Mutations in a minibinder designed against aspartate racemase

The target was aspartate racemase from Thermococcus litoralis.

Target sequence: MEKVIGILGGMGPLATVDLFKRIVLKTPAKKDQDHPRIIIYNNPKIPDRTAYILGKGENPLPELIDSAKKLEKWGADFIIMPCNTAHYFADEIQKAIKIPLINMIEETASYVEALGVKRVGILATTGTIVSGIYQKALKKRGIEALIPSEKDQEKS

Starting binder: MSREEREIEAALARLEPFFDDPRVRRVLARFPEIELRVGRPLSPNVSPEERARMRRDAPAIADMIERSGRDDPVVLPFAEEDGSNVFITLRPPR

Predicted structure:
């Protein structure tokens, strides 16, 4: 039986639309029925992830968990999140549901590990960098994350 | 020409200004074997300020690699002006 994709979206809405479009375009399909079933919960009410991580905003985790549970209830077989910074909460979201949450940060770290490299430069938003999600995933695999400091950036 | 090949050729053309940076040139002199992979465009939510910072970060990372003095393989990312990412795997000579 073909798996049903759950998209935990709204972070932001345009990133959610972009992911949906990419799934459709990258599916090797000869007819419409070759495409996967997709459930999208576009929830733009999820509080700002970076603001919370910086100590300046409402905790997004309750809304993230509620959204994940809805996708599970509606019949998703796994969940993906088109938001890197939201993966800061991935372990806590996963604890609340039985279906897999695909951790795109861990997938990227695994790909880098397969390249046989021990150092990787990180280009990411400030919120993603501050969240530490890439640094943690790479360190777990013995890979050093290279992120410029303010001093390194001034030398540009 | 395949879609992948067209994407790589477009990325190489956009890489020319990046290769002009002295910090990048020094790293490439030490790692002559490169493998290039075109990544996904950045999220439309990434602000112009964040995009500009990411473009400045790439040669700063190249400088960090050079200053380390290490020869082990490393990934050097590059952010295009349009928000596309390019990943360059740098390998030492065999």
């Amino acid at each position: 039986m073909e798996k049903v994709i759950g998209i935990l979206g709204g972070m932001g809405p345009l990133a959610t639309v972009d992911l949906f479009k990419r799934i459709v375009l990258k599916t090797p399909a000869k007819k419409d029925q070759d495409h996967p079933r997709i459930i999208i919960y576009n929830n733009p009410k999820i509080p700002d992830r970076t603001a919370y991580i910086l100590g300046k905003g409402e905790n997004p985790l309750p809304e993230l968990i509620d959204s994940a549970k809805k996708l599970e209830k509606w019949g998703a077989d796994f969940i993906i999140m088109p938001c890197n910074t939201a993966h800061y909460f991935a372990d806590e979201i996963q604890k609340a549901i039985k279906i897999p949450l695909i951790n795109m940060i861990e997938e990227t770290a695994s790909y880098v590990e397969a390249l046989g490299v021990k150092r990787v430069g990180i280009l990411a938003t400030t919120g993603t960098i501050v969240s530490g999600i890439y640094q943690k995933a790479l360190k777990k695999r013995g890979i050093e994350a290279l992120i410029p400091s303010e001093k390194d950036q001034e030398k540009s | 020409m395949s879609r992948e090949e067209r994407e790589i050729e477009a990325a190489l053309a956009r890489l020319e200004p990046f290769f002009d940076d002295p910090r990048v040139r020094r790293v490439l002199a030490r790692f002559p074997e490169i493998e290039l992979r075109v990544g996904r465009p950045l999220s439309p939510n990434v602000s112009p300020e964040e995009r500009a910072r990411m473009r400045r970060d790439a040669p700063a990372i190249a400088d960090m690699i050079e200053r380390s003095g290490r020869d082990d393989p490393v990934v050097l990312p590059f952010a295009e002006e349009d928000g596309s990412n390019v990943f360059i795997t740098l390998r030492p000579p065999r």

All structures and outcomes here were predicted by computation, and none was measured in an assay.

The first variant combined R70->Q and V75->L, and was predicted to be far less potent than its parent, the best design so far. In the parent, loop residue R70 formed a salt bridge with target E144, while strand residue V75 packed against target V117 and V120 and paired its backbone with target R119 and G121. Glutamine lacks the charge for that bridge, and leucine favors strands less than valine does. Either could have mattered, but the variant could not be placed reliably on the target.

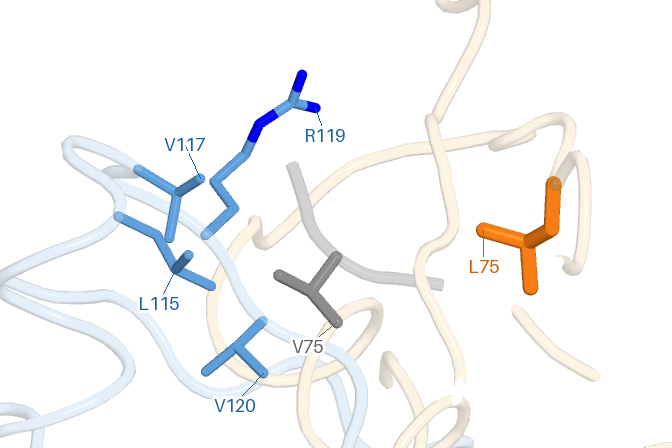
V75->L overlaid on the parent's pose near target L115, V117, R119 and V120, with the old side chain gray, the new one orange and target residues blue. In every panel, a dashed line is a polar contact in that particular model; the description keeps to bonds found in a majority of the models.

In the presence of R53->T, predicted binding appeared diminished. From the binder's third helix, R53 had hydrogen-bonded to the backbone of target A124. Threonine, probably too short to replace it, only grazed that residue and T125. The pose shifted, and binder R37 and P44 lost their packing.

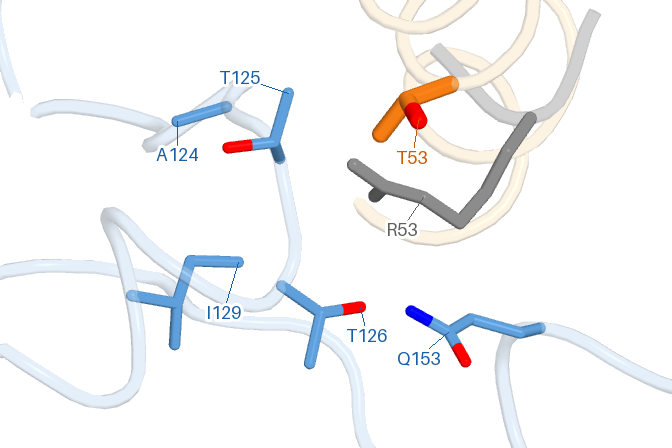
R53->T beside target A124, T125, T126, I129 and Q153.

What R23->H and M54->K did together was sharply reduce predicted binding, leaving no dependable pose. R23, in the second helix, had rested against target S156, and M54, in the third, against target L123, A124 and T125. A charged lysine would plausibly suit that largely nonpolar patch poorly, although the mutations were not separated.

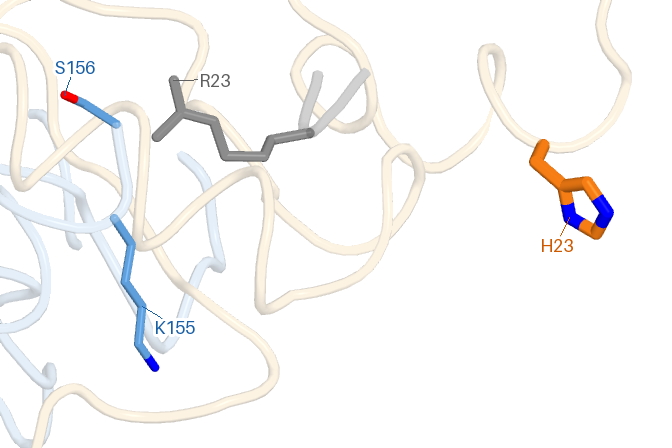
R23->H overlaid on the parent's pose near target K155 and S156.

The pair N45->D and A58->S rendered the modelled binder far less potent. Loop residue N45 had only brushed target M11, G12 and A15, and A58, in the third helix, had brushed target L123. Both replacements added polarity near nonpolar groups, but such faint contacts did not explain why no convincing complex emerged.

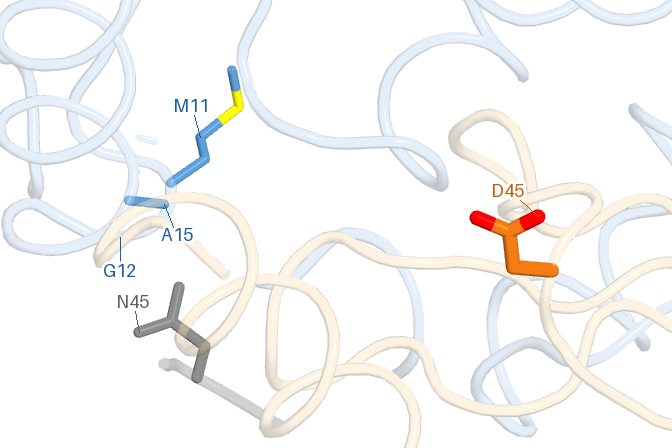
N45->D overlaid on the parent's pose near target M11, G12 and A15.

With F78->Y, predicted binding appeared enhanced, and this variant became the parent. Both rings, on the binder's second strand, made only glancing contact with target L123, although binder A58 now packed against that leucine. The added hydroxyl had no evident target partner, so any benefit may have been indirect.

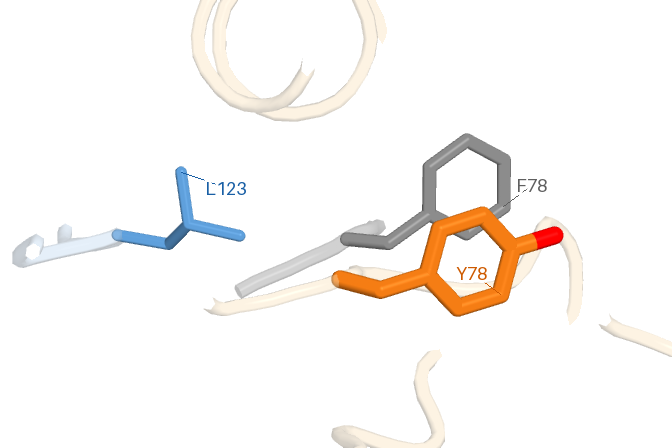
F78->Y beside target L123.

The effect of R23->A with R40->M was a steep fall in predicted binding. R23 had packed against target S156, while R40, on the first strand, had lightly touched target M104. The mutations removed positive charge, but with no trustworthy pose and such modest original contacts, the cause remained unclear.

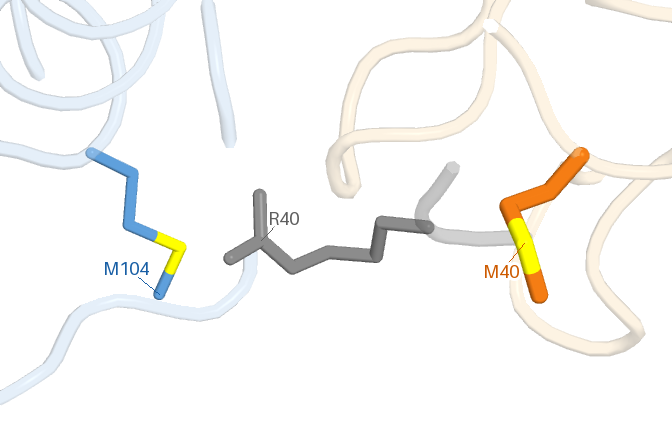
R40->M overlaid on the parent's pose near target M104.

Together, P77->F and E81->D made the binder more potent in the prediction, and both were carried forward. On the second strand, P77 had packed against target G121 and L123. F77 formed backbone hydrogen bonds with them and laid its ring against target T108 and Y134. Proline lacks an amide hydrogen, so replacing it probably allowed the strand pairing to extend. In the following loop, E81 had no steady partner, whereas D81 hydrogen-bonded to target N84, T85 and T125. Binder P44 lost its contacts.

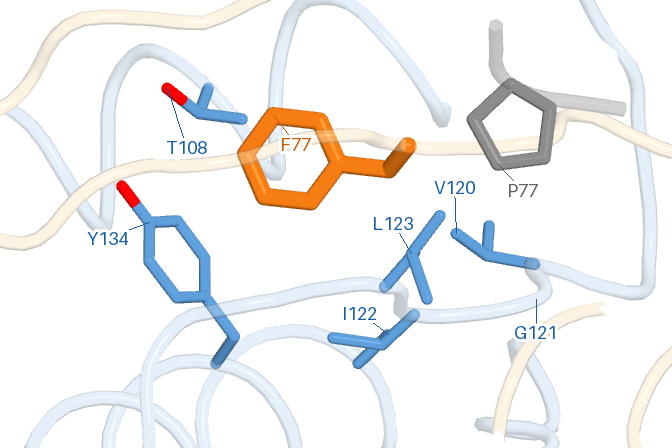
P77->F among target T108, V120, G121, I122, L123 and Y134.

In the presence of E7->Q, predicted binding appeared unaffected, and the parent was kept. E7, in the first helix, had only skimmed target K26, and glutamine made no lasting contact. The charge evidently contributed little.

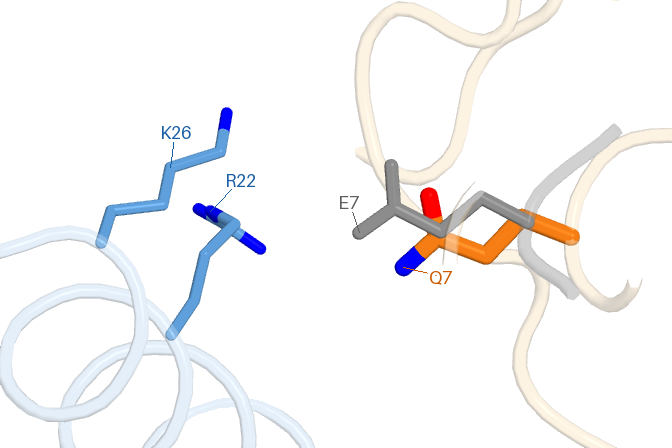
E7->Q near target R22 and K26.

What P44->D and E80->L did was greatly reduce predicted binding. Loop position 44, without a steady contact in this parent, gained a salt bridge to target R22. Position 80, on the second strand, kept its backbone hydrogen bond to target N84. However, binder E50 lost its packing on target T125 and its hydrogen bonds to T126, a loss that the new bridge apparently could not offset.

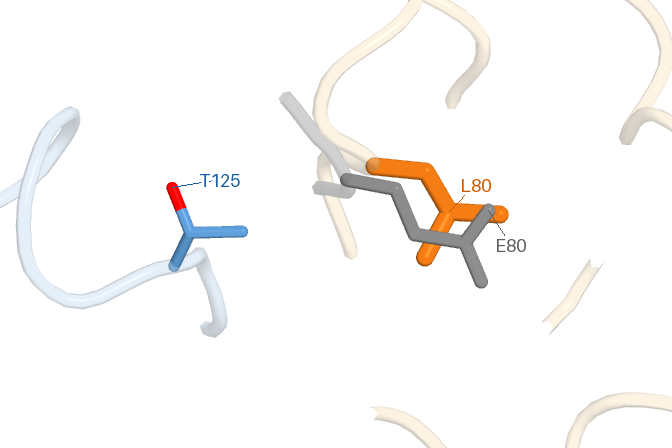
E80->L beside target T125.

A13->R with R67->E left the binder about equally potent in the model, and neither was retained. Position 13, in the first helix, had no steady target contact with either side chain. In the third helix, R67 had formed a salt bridge with target D152, whereas E67 merely brushed target K155. That bridge therefore seemed dispensable.

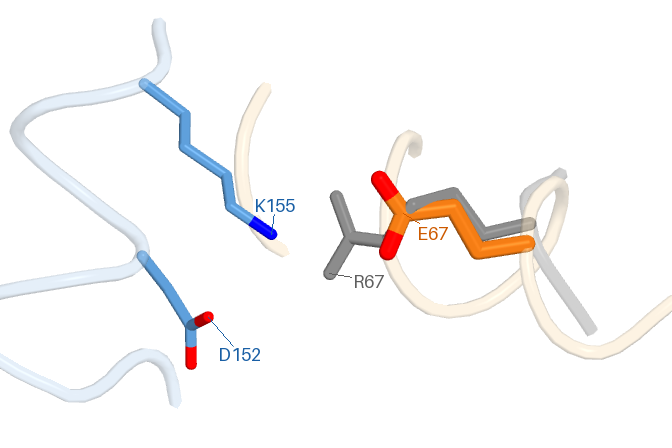
R67->E near target D152 and K155.

With E80->L alone, predicted binding appeared greatly diminished, so this mutation was sufficient for a large loss without P44->D. The backbone bond to target N84 faded to a slight touch, and binder E50 again lost its hold on target T125 and T126. Leucine may have been unable to sustain the polar arrangement around these threonines.

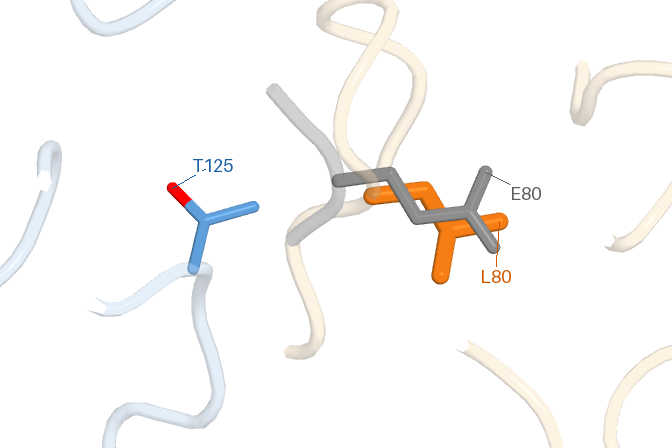
E80->L, as a single mutation, beside target T125.

What the reversion D81->E did was leave predicted binding essentially as it was, and D81 stayed. The longer glutamate still hydrogen-bonded to target N84, T85 and T125 and also reached T128, while binder A79 lost its backbone pairing with T125. Because either acid served, the earlier gain from the double mutation was probably due mainly to P77->F.

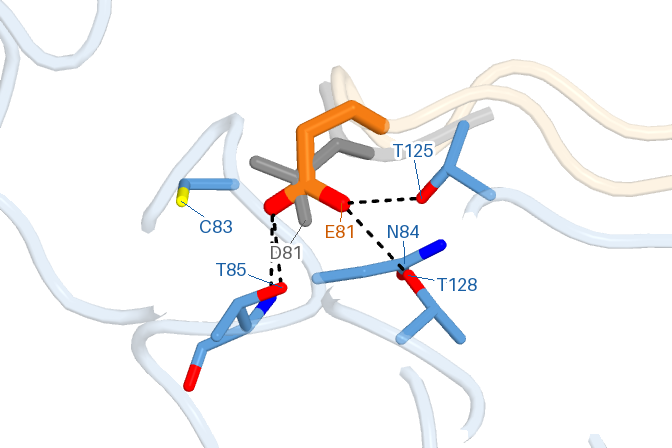
D81->E among target C83, N84, T85, T125 and T128.

The combination of F18->H and R67->E gave a binder predicted to be about as potent as the parent, which was kept. Histidine packed against target L123 from the first helix just as phenylalanine had, suggesting that a smaller, more polar ring was adequate. The salt bridge from position 67 to target D152 again vanished without apparent cost.

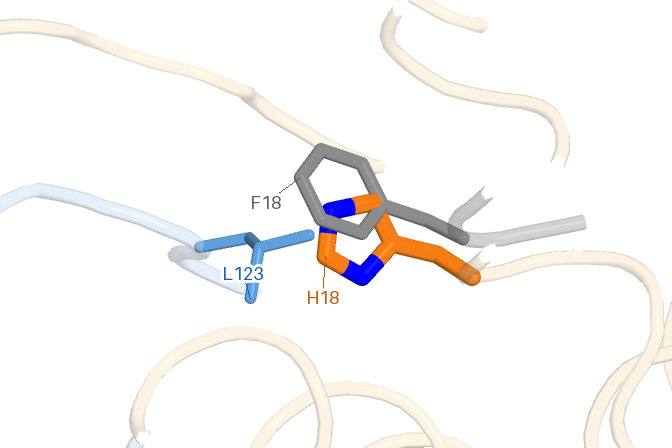
F18->H beside target L123.

In the presence of D82->R, modelled binding appeared diminished. Loop residue D82 had packed against target A15, close to the like charge of D18. Arginine might have complemented that charge, but it only grazed target L14, D18 and R22. Meanwhile binder A79, E80 and D81 lost backbone hydrogen bonds to target T125 and N84, so the long side chain probably unsettled the end of the strand.

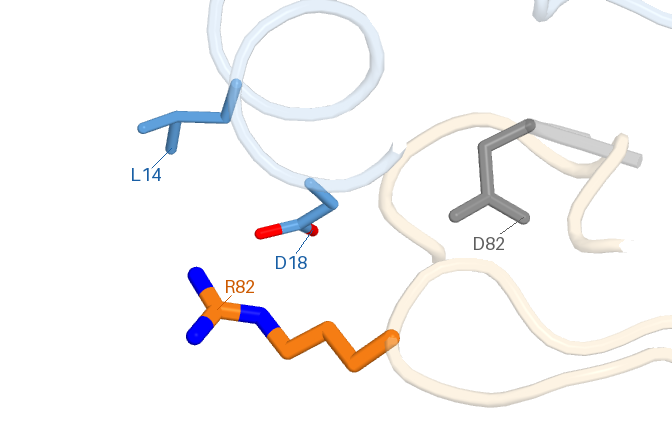
D82->R near target L14 and D18, with the parent overlaid on the variant's pose.

D20->R left predicted binding about where it had been and was not adopted. Neither side chain at this loop position touched the target steadily, which likely explained the tolerance of a charge reversal.

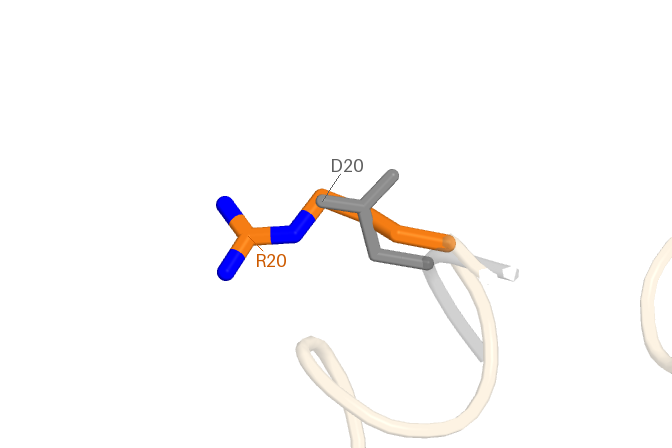
D20->R, with no target residue close enough to be drawn.

E7->W with R40->E rendered the binder less potent in the prediction. W7 lost the faint contact of E7 with target K26. Position 40, which had brushed target L19, P82 and M104, now brushed target R22 and K26 without forming a salt bridge. The loss of hydrogen bonds from binder A79 and D81 to target T125 may have contributed, but neither mutation could be singled out.

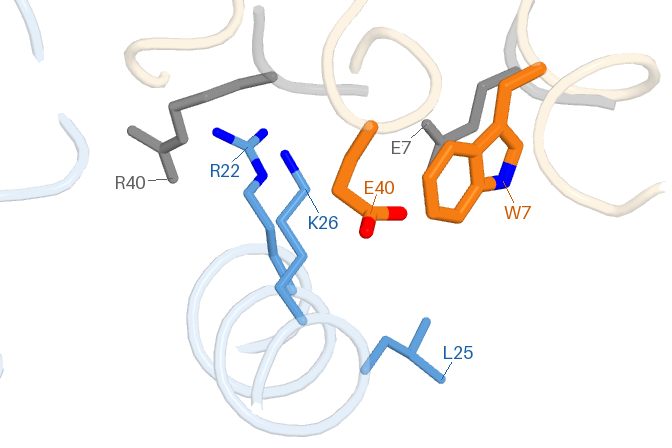
R40->E and E7->W near target R22, L25 and K26, with the parent overlaid on the variant's pose.

The best design overall carried P77->F, F78->Y and E81->D. It was predicted to bind far better than the starting binder, with a confidently modelled interface.

Final binder: MSREEREIEAALARLEPFFDDPRVRRVLARFPEIELRVGRPLSPNVSPEERARMRRDAPAIADMIERSGRDDPVVLFYAEDDGSNVFITLRPPR

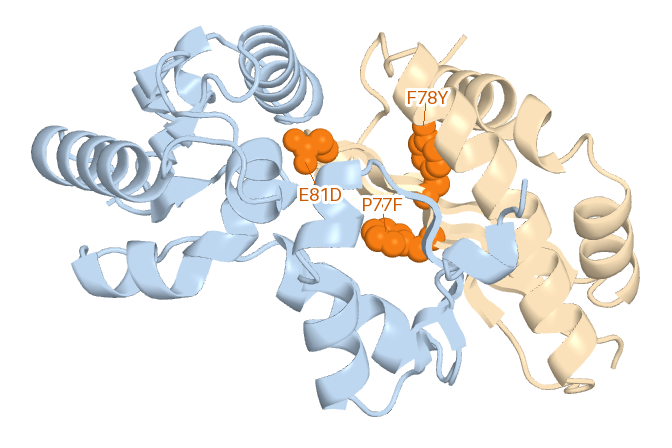
The whole final complex, with the target pale blue, the binder pale orange and the side chains that differ from the start as orange spheres.

The predictions favored a binder whose second strand paired with the target's backbone from R119 to T125, through V75, F77 and A79. Position 77 did better with a free amide hydrogen and an aromatic ring against target T108 and Y134, and position 78 with tyrosine. At the strand's end, the models preferred glutamate to leucine at 80 and aspartate to arginine at 82, and accepted either acid at 81 for hydrogen bonding around target N84 and T85.

Nonpolar binder residues supported this pairing: M54, A58 and I61 covered target L123, M64 and I65 covered target L146, and F87 lay against target Y111 and V112. Binder E50 hydrogen-bonded to target T126, and R70 and D72 formed salt bridges with target E144 and R119. Charge mattered little at binder positions 7, 13, 20 and 67. The predictions argued against shortening R53 to threonine and against dislodging E50 or the strand's end, and, less certainly, against adding polarity to the surface covering target L123.